The starting design is a nanobody of 124 residues, set against a bacterial SinR family protein where a helix leads through a short loop into a strand. Every structure and outcome here comes from computer prediction, and none has been measured.

Target: MAVYIISYDLNKQKNYPALYDAIKSAGTNWCHPMDSTWLVVSSATSSVIRDHIARAMDKDDSLLVCKVAKGDSAWRGLSQQVSDWLKANL

Starting nanobody: QVKLEESGGGLVQAGGSLRLSCAASERTFIRHNSAWFRQAPGAEREFVAVILAINSSAYYADSVKGRFTISRDNAKVTVYLQMNNLKREDTAVYFCAVGSEGSNVYLPDGYKYWGQGTQVTVSS

This is the structural model for those sequences.
Amino acid sequence: MAVYIISYDLNKQKNYPALYDAIKSAGTNWCHPMDSTWLVVSSATSSVIRDHIARAMDKDDSLLVCKVAKGDSAWRGLSQQVSDWLKANL
Amino acid sequence: QVKLEESGGGLVQAGGSLRLSCAASERTFIRHNSAWFRQAPGAEREFVAVILAINSSAYYADSVKGRFTISRDNAKVTVYLQMNNLKREDTAVYFCAVGSEGSNVYLPDGYKYWGQGTQVTVSS
């Protein structure tokens, strides 16, 4: 299991439910700390996660998926629920 | 709206096998993680198994590892739980759960849609 950071940039207004469902179903655990940034715990590789999420996106949207190294993270201005998640998983 | 119907429960002798099925009313089911939970009388609902939408990876409670297998048929929009080598402590109502509501697939609040449950009773 690894943690992945997911970030996207959507070029048009659209209905987000399918995108959110794809991110939430990419692993066993997720966190949504910022509008266009998620963290997911998954056994899948970054390319598999990218392809899974991209099915819910338009051709001209941008998507980045990176594996996160544990043990060296910092954050500021996030809710207590998000902070607890980061402490437990990063 | 997604409706879930479980079937396949019943009475079985210890050491026996059962296969539970959970049929969904909508194809949107295939975009979600799917899980089985169970609840014995007087107990809280506990996690049994989950299958992920992304890659069909499956995860199990320690008490059922090696005996239970979760699987999914996307064409039939159905999730299965194969239960082998059943034990008396497996007696419970089994619930199918679908959806990505909470942040953790191992918890009941991680799921939006629930079936009515099917009784599994294991006799000695």

Numbering is sequential along each chain, with no antibody scheme. In CDR1, R31, H32 and N33 meet target D21, S25 and G27. In CDR2, L52 and Y59 lie against target T28, while I54 nestles among target A26, V48, I49 and H52. CDR3 follows the strand, making backbone hydrogen bonds to target T28 and W30. Each mutant is built on and compared with the template, the best design so far, and all mutations are in the binder.

## Mutant 1: G102->L

G102 in CDR3 hydrogen bonds to target W30 through its backbone. With leucine here, computed binding goes down sharply. The binder can no longer be placed reliably, perhaps because the loop needs glycine's small size or backbone freedom.

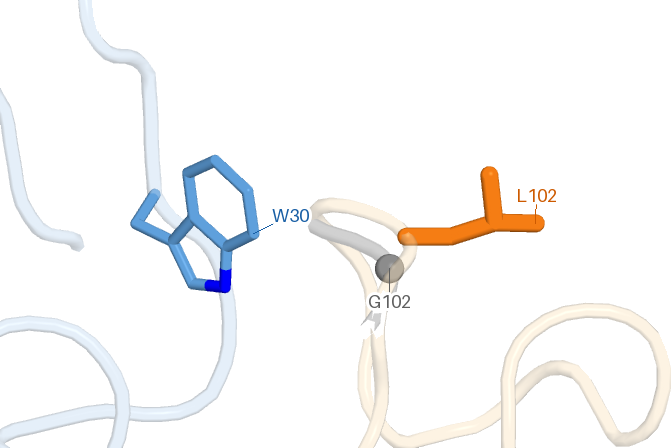
G102->L beside target W30, with the old side chain gray, the new one orange and target residues blue. The close-ups each come from a single predicted structure, whose polar contacts are dashed; only those that persist from model to model count as bonds in the text.

## Mutant 2: S57->V

S57 in CDR2 only grazes target S43. Computed binding holds about level, and the template stays. Valine is just as loosely engaged, which suggests a peripheral position.

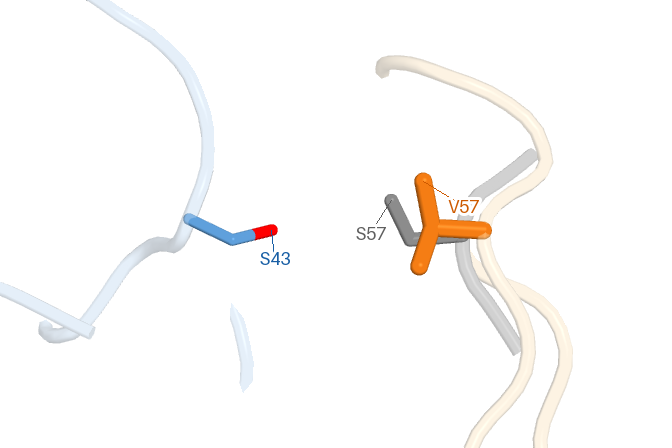
S57->V beside target S43.

## Mutant 3: Y59->F + V105->T

Y59 rests on target M1 and T28 and hydrogen bonds to target S43, while V105 in CDR3 touches target T28 and pairs with its backbone. The two mutations leave computed binding essentially unchanged and are not kept. Phenylalanine preserves the packing, and binder S57 takes over the bond to target S43. Threonine retains valine's contacts and adds a bond to the target T28 backbone. Both roughly preserve shape, which may explain the tolerance.

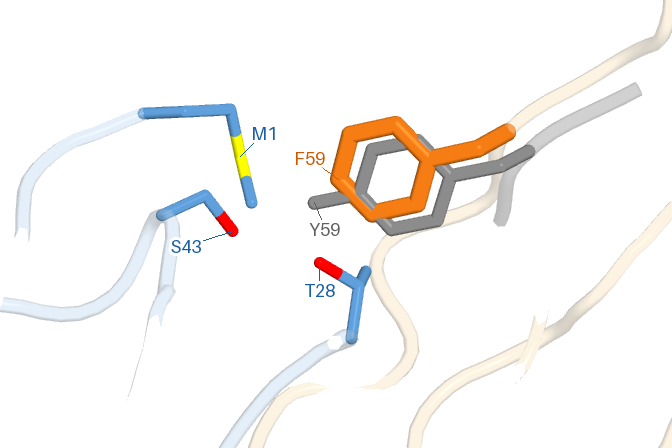
Y59->F with target M1, T28 and S43.

## Mutant 4: N33->D + S103->G

N33 leans on target S25 and bonds to the target G27 backbone. S103 in CDR3 lies against target W30, and their backbones pair. Computed binding goes far down, leaving no dependable pose. Aspartate lacks asparagine's side-chain hydrogen bond donor, and glycine may loosen the loop, so either could be responsible.

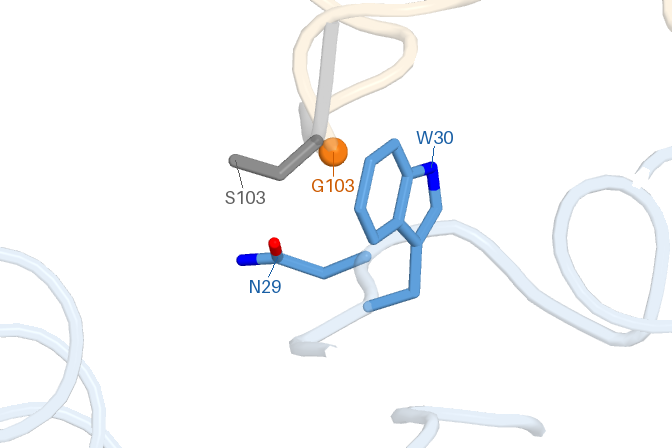
S103->G with target N29 and W30.

## Mutant 5: I54->W

I54 pairs with the backbone of target S25 and fills the largely nonpolar patch at target A26, V48, I49 and H52. Tryptophan sends computed binding steeply down. The complex becomes uncertain, probably because the double ring is too large for this recess.

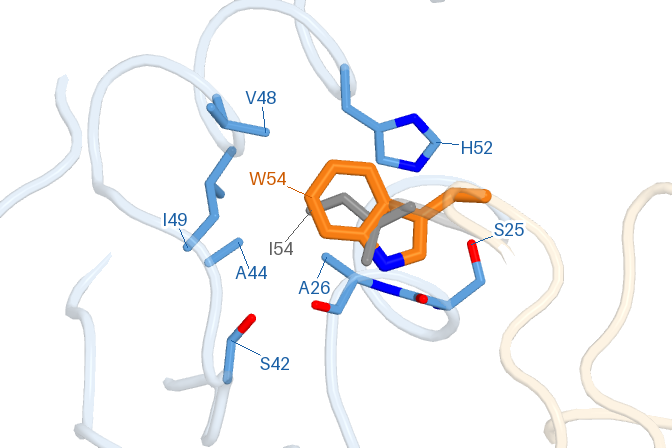
I54->W with target S25, A26, V48, I49 and H52 among the residues drawn.

## Mutant 6: Y59->L + E101->M

Y59 contacts target M1, T28 and S43, whereas E101 in CDR3 just brushes target W30. Here computed binding goes down a long way, and no clear placement emerges. Losing the flat ring is a plausible cause, since phenylalanine is tolerated, but methionine's share cannot be separated.

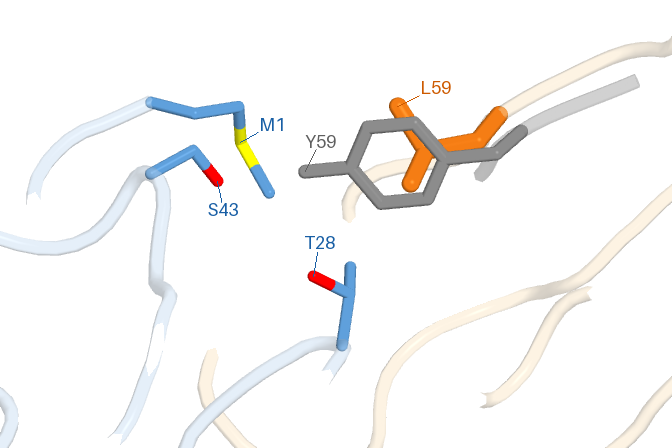
Y59->L with target M1, T28 and S43.

## Mutant 7: Y106->V

Y106 in CDR3 presses against target T28. Computed binding goes down with valine. The new residue has no lasting target contact, presumably because it is too short, and a new contact between binder I54 and target A44 does not compensate.

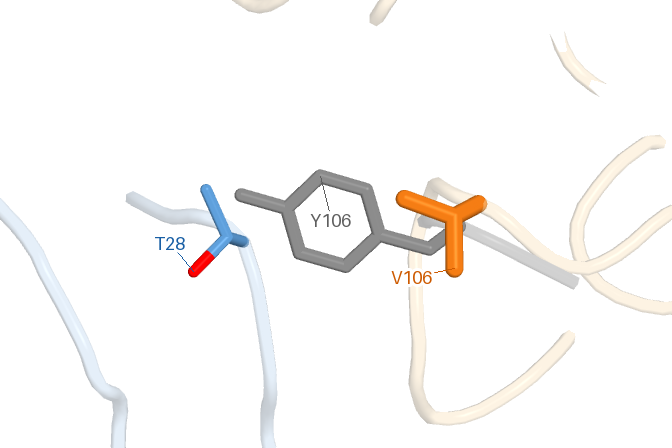
Y106->V beside target T28.

## Mutant 8: G102->Y

Tyrosine replaces the glycine whose backbone bonds to target W30. Computed binding goes down, and the pose is unreliable. Both an aliphatic and an aromatic side chain do worse here, supporting the idea that this part of the loop accommodates bulk poorly.

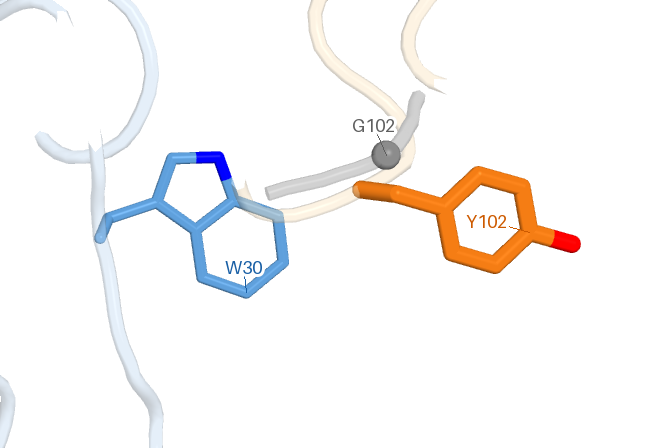
G102->Y beside target W30.

## Mutant 9: L52->S + E101->L

L52 covers target G27 and T28, and E101 hardly reaches target W30. The pair takes computed binding far down, with no trustworthy structure to inspect. A small polar serine would likely give up leucine's packing, though the mutation at 101 may also contribute.

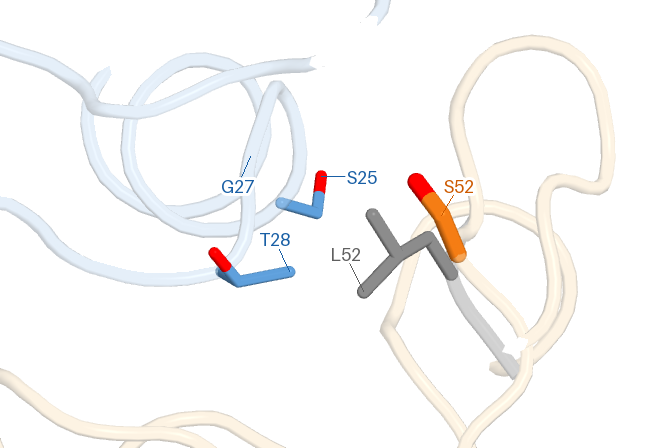
L52->S with target S25, G27 and T28.

## Mutant 10: L52->W + N104->G

L52 sits over target G27 and T28, while N104 in CDR3 rests against target N29. Computed binding goes down heavily, and the binder's position is unresolved. Tryptophan may crowd the target, glycine may remove support along the strand, or both.

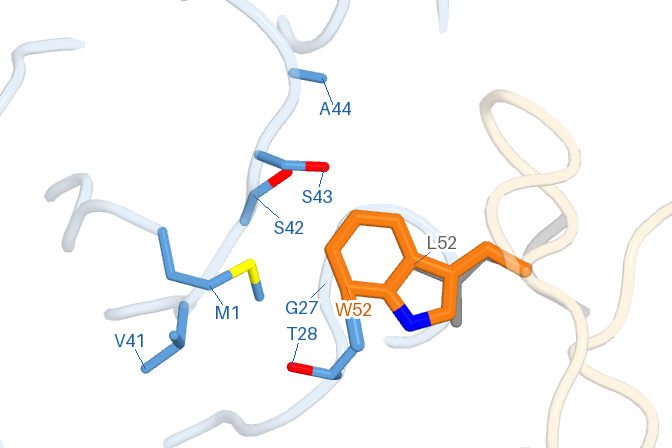
L52->W with target M1, G27, T28 and V41 through A44.

## Mutant 11: L52->F

This time the leucine over target G27 and T28 changes alone. Down goes computed binding, by a wide margin, and no convincing pose remains. Phenylalanine is also hydrophobic, so the site probably depends on leucine's size and branched shape.

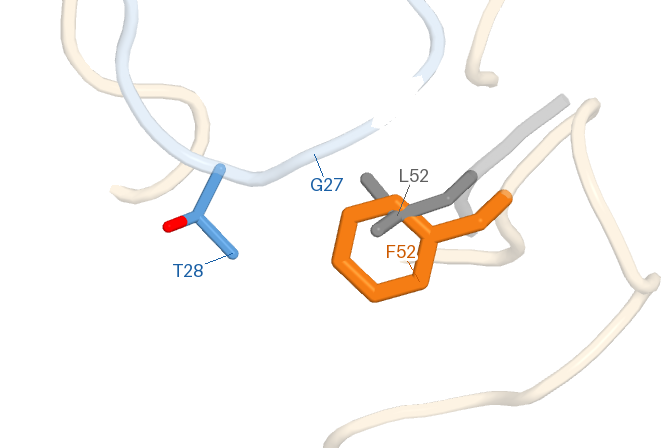
L52->F with target G27 and T28.

## Mutant 12: H32->K

H32 lies against D21 on the target helix. There is little change in computed binding, so histidine stays. Lysine forms a salt bridge with target D21, but the cost of stripping water from both charges and ordering a long side chain may cancel the gain.

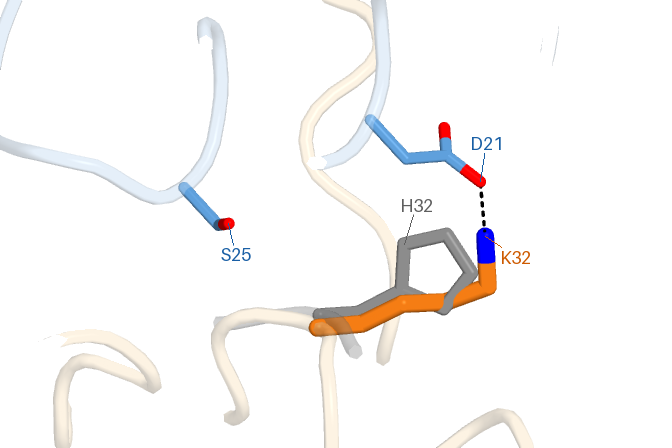
H32->K with target D21 and S25.

## Mutant 13: V105->Y

V105 engages only target T28, through packing and backbone pairing. Computed binding goes up strongly, and this mutant becomes the template. Tyrosine keeps those contacts, extends its packing to target K24 and W30, and hydrogen bonds to the target K24 backbone. Binder S100 also gains a bond to target W30. The likely advantage is reach: a broad ring with a polar tip can bridge helix and strand, as neither valine nor threonine does.

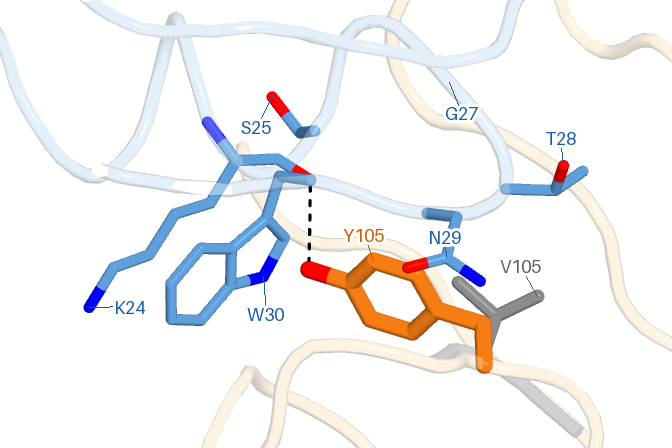
V105->Y with target K24, S25 and G27 through W30.

## Mutant 14: S103->P

In the template, which now carries Y105, S103 touches target W30 and pairs with its backbone. Proline drives computed binding far down. With no reliable pose the cause is uncertain, but its rigid ring may strain the loop in this sequence context.

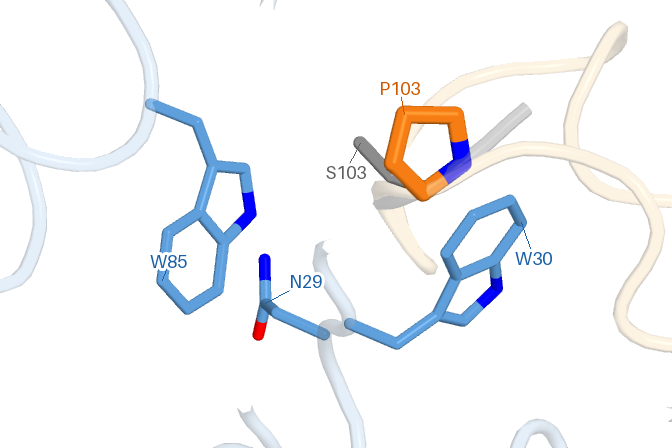
S103->P with target N29, W30 and W85.

## Mutant 15: H32->Y + S103->P

H32 contacts target D21, and S103 contacts target W30. Computed binding goes down markedly, far below the template's. Y32 touches and hydrogen bonds to target D21, P103 keeps serine's contacts, and CDR2 gains contacts with target S43 and A44. However, Y105 loses its bond to target K24, S100 its bond to target W30, and N104 its packing against target N29. Disturbance of CDR3 seems to outweigh the additions.

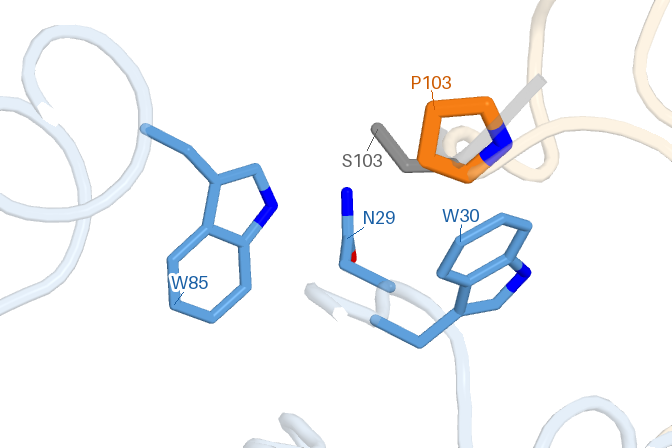
S103->P, one of the two mutations, with target N29, W30 and W85.

## Mutant 16: E101->G + S103->P

E101 skims target W30, while S103 pairs with that residue's backbone. Computed binding stays about where it is, and the template is retained. G101 remains marginal and P103 preserves serine's contacts, although binder S100 lets go of target K24 and W30. Since proline alone is so costly, glycine appears to compensate, perhaps by restoring flexibility to the loop.

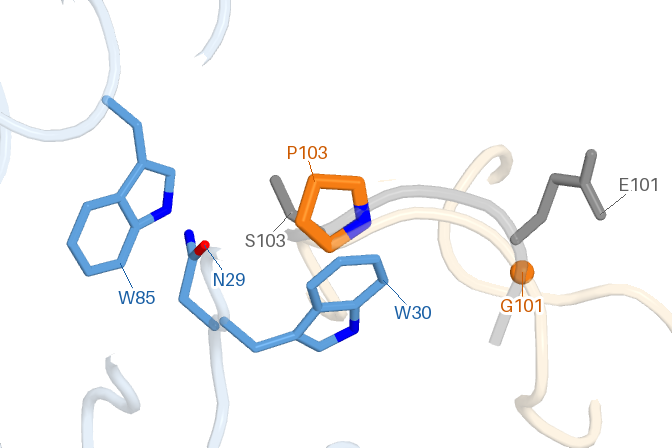
E101->G + S103->P with target N29, W30 and W85.

## Mutant 17: N55->D + E101->G

N55 in CDR2 makes only glancing contact with target S43 and A44, as E101 does with target W30. Computed binding goes up, and both mutations join the template. D55 scarcely meets target A44, and G101 scarcely meets target W30. Binder S103 gains a hydrogen bond to target N29, while S100 loses its bond to target W30. This exchange does not clearly explain the improvement, and neither mutation can be credited alone.

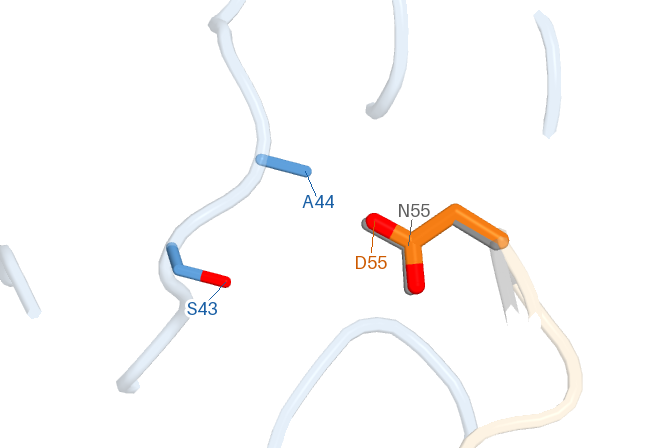
N55->D with target S43 and A44.

## Mutant 18: R31->T

In the current template, R31 bonds to target S25 through its backbone. With threonine, computed binding goes down, so arginine stays. The backbone bond survives, leaving the loss unexplained by direct contacts. Attraction to target D21, arginine's salt bridge partner in the starting design, may still matter.

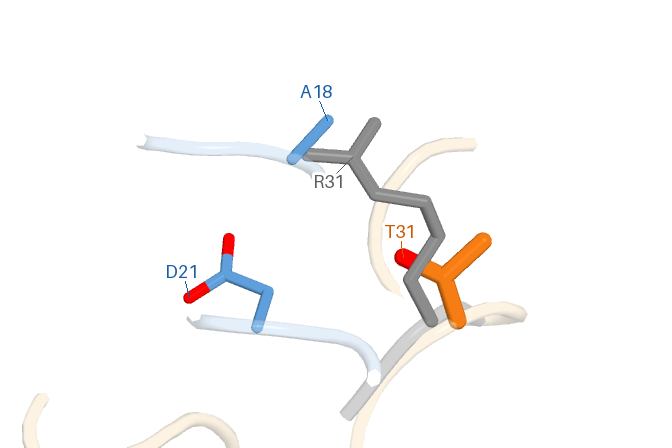
R31->T with target A18 and D21.

## The resulting design

The best design is mutant 17, which carries N55->D + E101->G + V105->Y. Its computed binding is far above that of the start, and its interface is predicted with confidence.

Final nanobody: QVKLEESGGGLVQAGGSLRLSCAASERTFIRHNSAWFRQAPGAEREFVAVILAIDSSAYYADSVKGRFTISRDNAKVTVYLQMNNLKREDTAVYFCAVGSGGSNYYLPDGYKYWGQGTQVTVSS

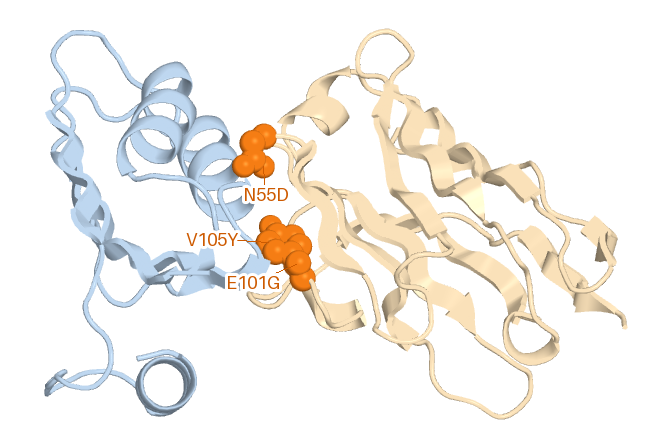
The whole final complex, with the target pale blue, the binder pale orange and side chains that differ from the start as orange spheres.

The predictions favor a binder whose CDR3 pairs with the target strand from T28 to W30 and also reaches the neighboring helix. Tyrosine at binder position 105 gives the clearest gain, spanning target K24, T28 and W30. Around it, they favor glycine at 102, serine at 103 and the long aromatic reach of tyrosine at 106. Aspartate at 55 and glycine at 101 are supported as a pair.

In CDR2, the modelled interface prefers medium-sized aliphatic side chains: leucine at 52 over target G27 and T28, and isoleucine at 54 against target V48, I49 and H52. An aromatic ring seems to suit 59, with its hydroxyl apparently dispensable. In CDR1, arginine is preferred to threonine at 31, histidine or lysine serves at 32, and asparagine at 33 supplies a bond to the target backbone.

The predictions argue against aromatic bulk at binder positions 52 and 54, large side chains at 102, a short one at 106, and proline at 103 without glycine at 101. They favor added contacts that leave the close fit of CDR2 and CDR3 intact.